Side-chain swaps in a minibinder against a MarR family regulator

The target is a DNA-binding transcriptional regulator of the MarR family.

Target sequence: MPSKTFQQSVLDLMQAVGLLLRRARNEGGTSELSMTESVVMSRLANDGPATTAALARAEGMKPQSMGTTVNSLEEMGIVKRKPHATDGRQMLIELTPKGVQLRKQNREAKQMWLSQAIAELDADERDTLFRAADIIRKLAGK

Starting binder sequence: MSKLNRFAEALRLLGPIFFRYMERLILEEGKKNGASPEAVERSLRRLRKKYREFEVLVDDLMPDDDDDD

Nothing here was measured: all structures and effects on binding are computed predictions.

With binder swaps leucine 4 to alanine and proline 63 to glycine in place, the target is predicted to be engaged about as well as by the starting design, which remains the current lead. Ala4, in the binder's first helix, still meets target Leu114 and Ser115, so a small side chain seems tolerable. Loop position 63 merely goes from grazing target Gln111 to grazing Arg107.

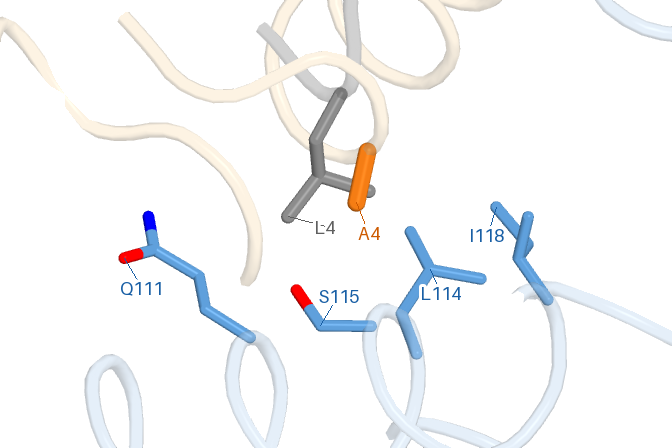
Leucine 4 to alanine near target Leu114 and Ser115, with the old side chain gray, the new one orange and target residues blue. The close-ups each come from a single predicted structure, whose polar contacts are dashed; the text goes by what most predictions agree on, which may be fewer bonds.

The takeaway for phenylalanine 7 to leucine with glutamate 9 to tryptophan is that predicted binding deteriorates. Binder Phe7, in the first helix, sits among target Leu20, Leu114, Ile118, Leu129 and Phe130. Leucine gains target Ala133 but loses Leu20, Leu114 and Ile118, suggesting that it underfills this hydrophobic pocket. Binder Trp9 loses glutamate's faint contact with target Arg137 and may share the blame.

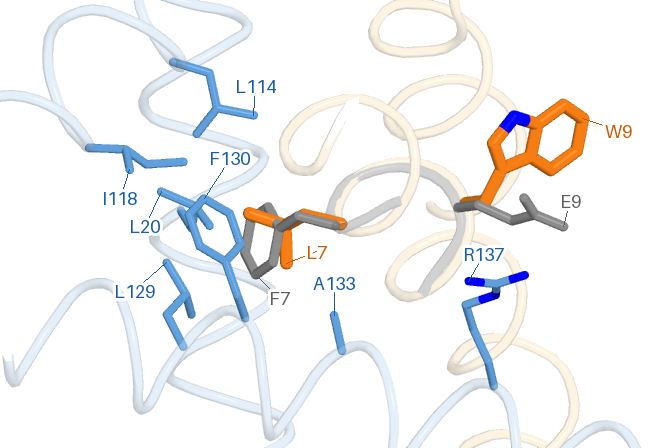
Phenylalanine 7 to leucine and glutamate 9 to tryptophan, with target Leu20, Leu114, Phe130 and Arg137.

Relative to the current lead, arginine 52 to tyrosine with phenylalanine 54 to methionine is predicted to disfavor complex formation. Both sit in the binder's second helix. Tyr52 replaces a salt bridge to target Glu59 with a hydrogen bond and leaves Val39, while binder Met54 keeps target Val17 but loses Leu21. Either the lost charge pair or the reduced hydrophobic cover could be responsible.

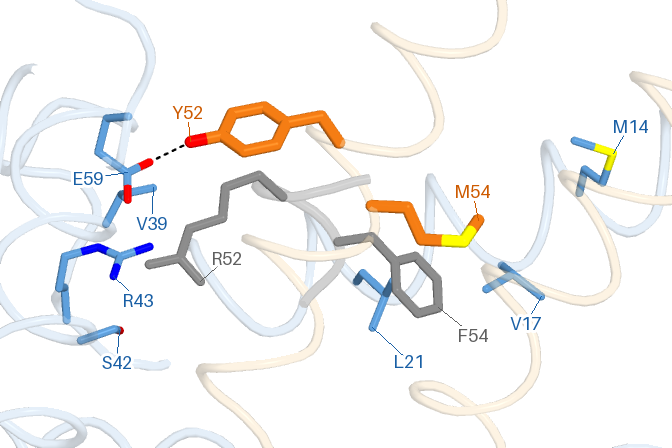
Arginine 52 to tyrosine and phenylalanine 54 to methionine, with target Val17, Leu21, Val39 and Glu59.

Benchmarked against the current lead, the mutant combining glutamate 53 to valine and valine 58 to arginine ranks lower for predicted binding. In the second helix, position 53 stays against target Met35, but binder Arg58 only brushes target Leu21, where valine rested. A long, charged side chain probably suits that nonpolar spot poorly, though the swap is not tested alone.

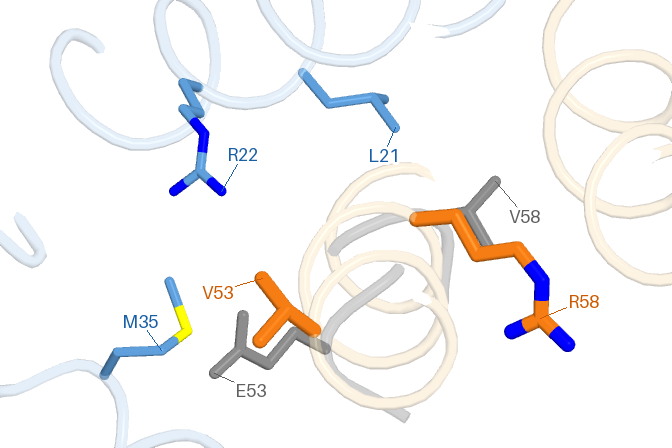
Glutamate 53 to valine and valine 58 to arginine, with target Leu21, Arg22 and Met35.

Once leucine 25 to asparagine and glutamate 53 to isoleucine are introduced, binding is expected to stay about level with the current lead, which is retained. Binder Leu25, in the first helix, has only a marginal contact with target Gln7 to lose. Binder Ile53 leans on target Met35 as glutamate does, so the charge there appears dispensable.

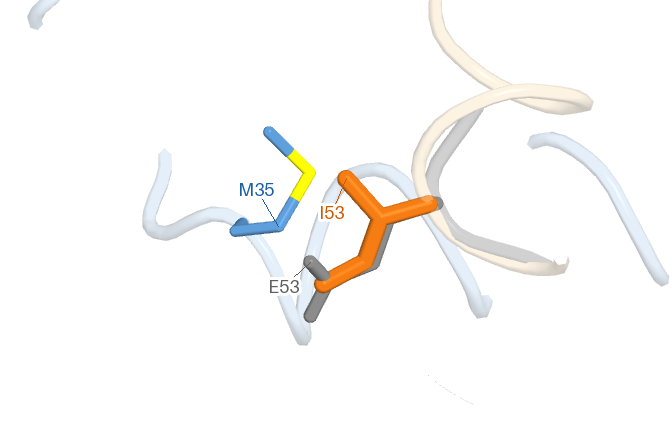
Glutamate 53 to isoleucine beside target Met35.

With phenylalanine 7 to histidine and leucine 25 to tyrosine in place, the target is predicted to be engaged far worse than by the current lead. The binder cannot be placed reliably, so there are no new contacts to read. Burying a polar histidine in the hydrophobic pocket around binder Phe7 is a plausible cause, but the tyrosine cannot be cleared.

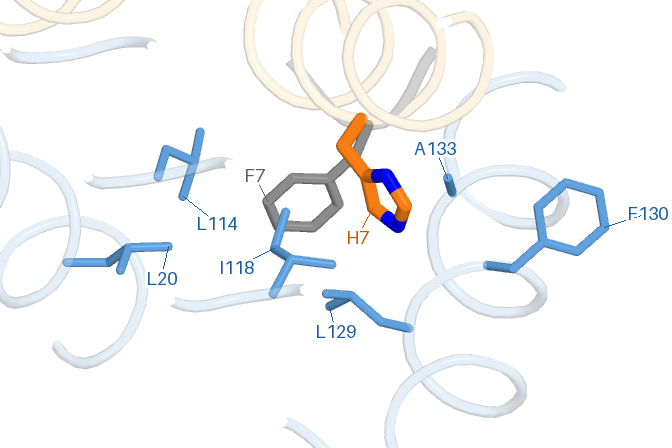
Phenylalanine 7 to histidine, with target Leu20, Leu114, Ile118, Leu129 and Phe130.

For lysine 3 to arginine with valine 58 to leucine, the upshot is that modelled binding deteriorates. Binder position 3, early in the first helix, still touches target Phe130, and position 58 still touches target Leu21. Binder Leu61 does come away from target Leu114, but the contacts offer no clear explanation.

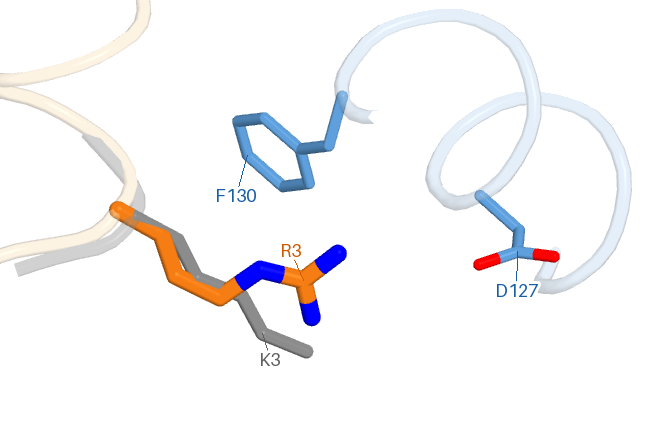
Lysine 3 to arginine near target Asp127 and Phe130.

Compared with the current lead, arginine 52 to glutamate with valine 56 to leucine seems, in the prediction, to disfavor complex formation. Binder Glu52 has no stable partner, and target Glu59, which paired with the arginine, may now repel it. Binder Val56 nestles among target Met35, Ser38, Val39 and Ser42, whereas leucine keeps only Val39 and is perhaps too long for the site.

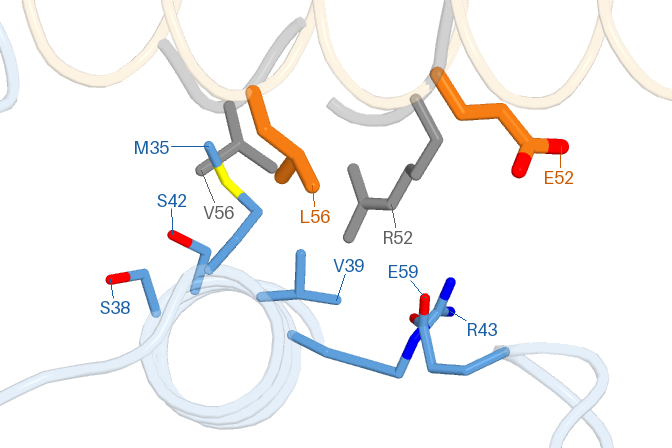
Valine 56 to leucine and arginine 52 to glutamate, with target Met35, Val39, Ser42 and Glu59.

Set against the current lead, the mutant with glutamate 9 to aspartate and phenylalanine 18 to leucine ranks about equally for predicted binding and is not kept. Along the binder's first helix, Asp9 forms a salt bridge with target Arg137, while the smaller Leu18 holds target Leu13 and Met14 but loses Val17. The gain and loss may cancel, or both may be minor.

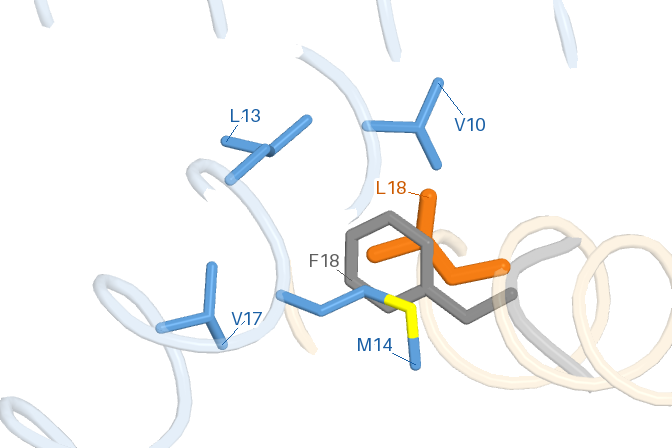
Phenylalanine 18 to leucine among target Val10, Leu13, Met14 and Val17.

Once phenylalanine 54 to tyrosine and leucine 57 to methionine are made, binding is expected to increase, and this mutant becomes the current lead. Binder Tyr54 preserves the ring's contacts with target Val17 and Leu21. A helical turn away, binder Met57 keeps target Leu21, Arg25 and Met35 and also reaches Arg22. Flexible methionine may follow this surface more closely than branched leucine, although neither swap can be credited alone.

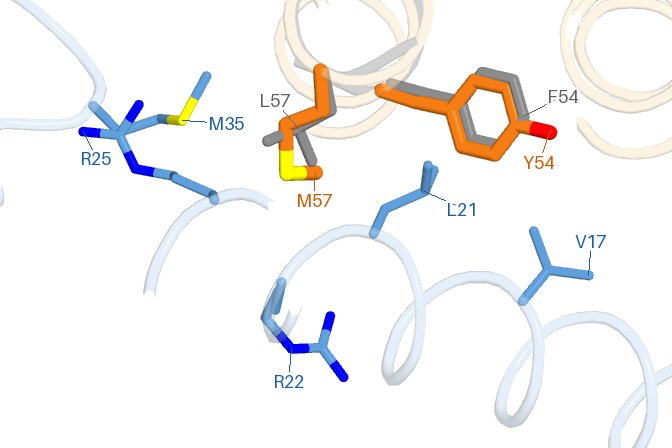
Leucine 57 to methionine and phenylalanine 54 to tyrosine, with target Val17, Leu21, Arg22, Arg25 and Met35.

With lysine 3 to phenylalanine and methionine 57 to leucine in place, modelled engagement of the target is worse than with the current lead. Restoring binder Leu57 gives up target Arg22. Binder Phe3 touches target Ile118 as well as Phe130, while binder Phe7 loses its hold on that same Phe130. Competition between the binder's rings and the loss of methionine are both possible causes.

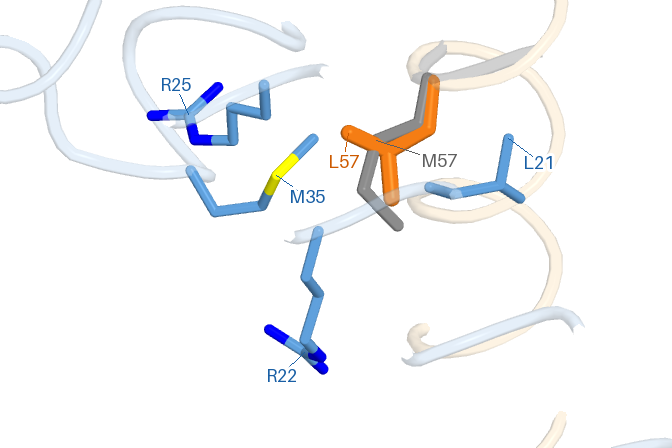
Methionine 57 to leucine beside target Leu21, Arg22, Arg25 and Met35.

The takeaway for leucine 4 to methionine with phenylalanine 18 to tryptophan is that predicted binding holds roughly steady, so the current lead stands. Binder Met4 extends beyond target Leu114 and Ser115 to Ile118 and Phe130. The bulky binder Trp18 keeps target Met14 but loses Leu13 and Val17, which may offset any benefit.

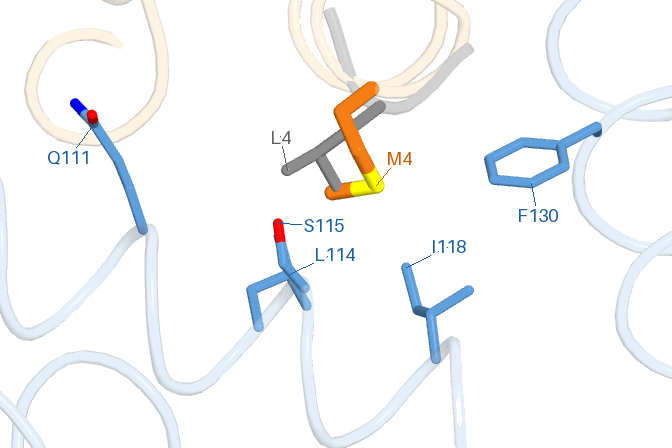
Leucine 4 to methionine, with target Leu114, Ser115, Ile118 and Phe130.

Relative to the current lead, tyrosine 54 to phenylalanine with methionine 57 to aspartate is predicted to leave complex formation essentially unaffected, and is not adopted. Binder Phe54 covers target Val17 and Leu21 just as tyrosine does. Binder Asp57 loses target Arg22 and Met35 but keeps Leu21 and forms a salt bridge with Arg25, suggesting that charge pairing can stand in for some nonpolar contact here.

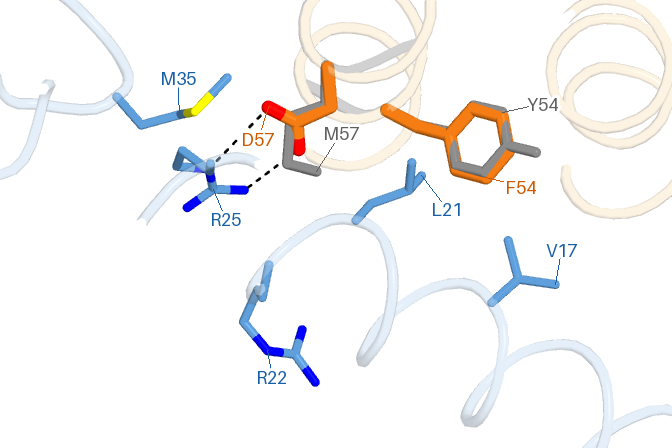
Methionine 57 to aspartate and tyrosine 54 to phenylalanine, with target Val17, Leu21 and Arg25.

Benchmarked against the current lead, the mutant carrying lysine 3 to glutamine and arginine 6 to aspartate ranks about equally for computed binding and is set aside. Binder Gln3 still lies against target Phe130. In the first helix, binder Asp6 removes a positive charge close to target Arg137 and makes a backbone hydrogen bond to it, with no evident net benefit.

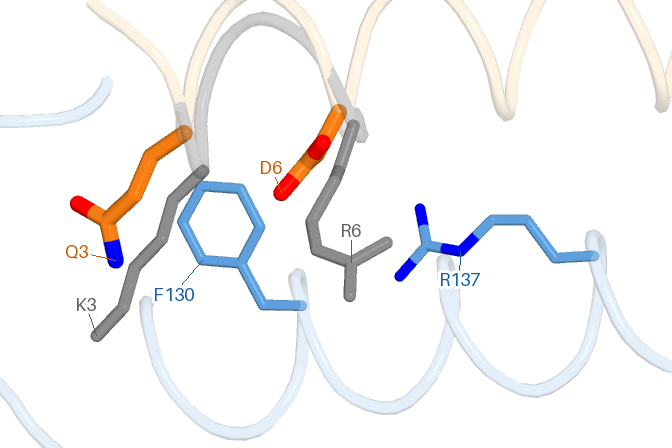
Arginine 6 to aspartate and lysine 3 to glutamine, with target Phe130 and Arg137.

When arginine 6 to aspartate is paired with methionine 62 to arginine, binding is expected to stay about level, leaving the current lead unchanged. Binder Asp6 behaves as before. Loop position 62 keeps its backbone hydrogen bonds to target Arg107 and Gln111, which probably explains why a very different side chain is tolerated.

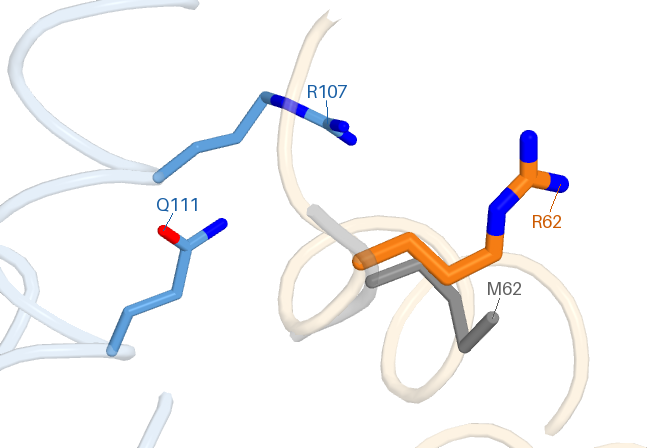
Methionine 62 to arginine near target Arg107 and Gln111.

With leucine 4 to tyrosine and tyrosine 21 to tryptophan in place, the target is predicted to be engaged better than by the current lead, and both swaps are kept. Binder Tyr4 adds target Gln111 to Leu114 and Ser115. Further along the first helix, binder Trp21 spreads from target Val10 onto Gln7 and Leu11, while binder Phe18 shifts from target Leu13 and Val17 toward Val10. The larger side chains plausibly extend the covered surface, though their contributions cannot be separated.

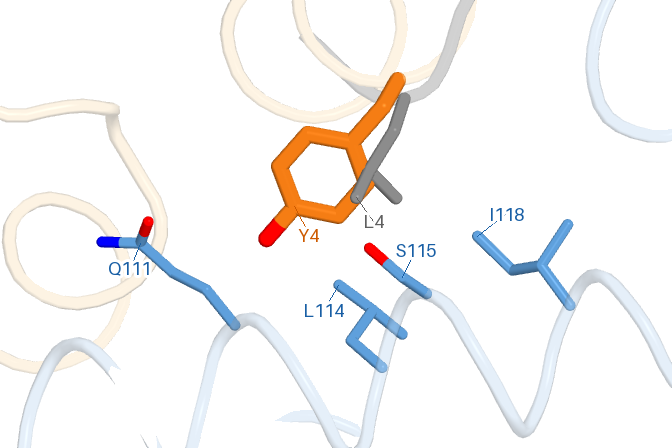
Leucine 4 to tyrosine, with target Gln111, Leu114, Ser115 and Ile118.

This last mutant is the best design overall. It carries leucine 4 to tyrosine, tyrosine 21 to tryptophan, phenylalanine 54 to tyrosine and leucine 57 to methionine. Its predicted binding is far better than that of the starting design, and its interface is modelled with confidence.

Final binder sequence: MSKYNRFAEALRLLGPIFFRWMERLILEEGKKNGASPEAVERSLRRLRKKYREYEVMVDDLMPDDDDDD

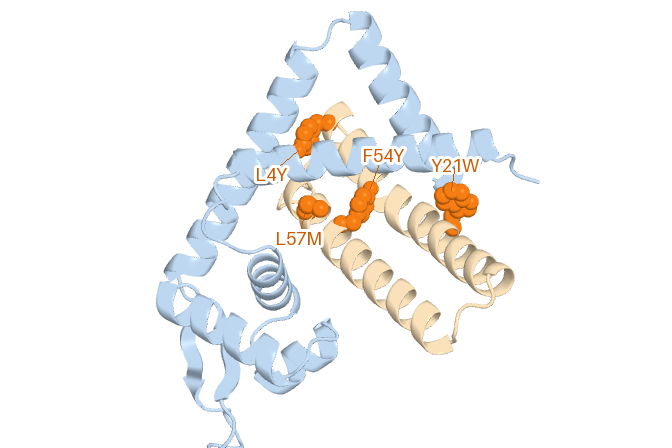
The final complex, with the target pale blue, the binder pale orange and side chains that differ from the start as orange spheres.

Against this target, the predictions favor a broad hydrophobic and aromatic face on the binder's first helix. That means Phe7 in the pocket around target Leu114, Ile118 and Phe130, and the pairing of Tyr4 near target Gln111 with Trp21 over target Val10 and Leu11. On the second helix they favor an aromatic ring at 54, compact valines at 56 and 58, and either methionine at 57 (with Tyr54) or aspartate (with Phe54) beside target Arg25. The favored design also pairs binder Arg52 with target Glu59, and sets binder Asp59, Asp60 and Asp64 against the basic patch of target Arg103, Arg107 and Lys110, although those aspartates are never varied.

Binder positions 6, 53, 62 and 63 appear more forgiving. With the caution that every swap comes paired with another, the predictions favor avoiding a smaller or polar residue at 7, loss of the positive charge at 52, longer side chains at 56 and 58, and arginine or phenylalanine at 3.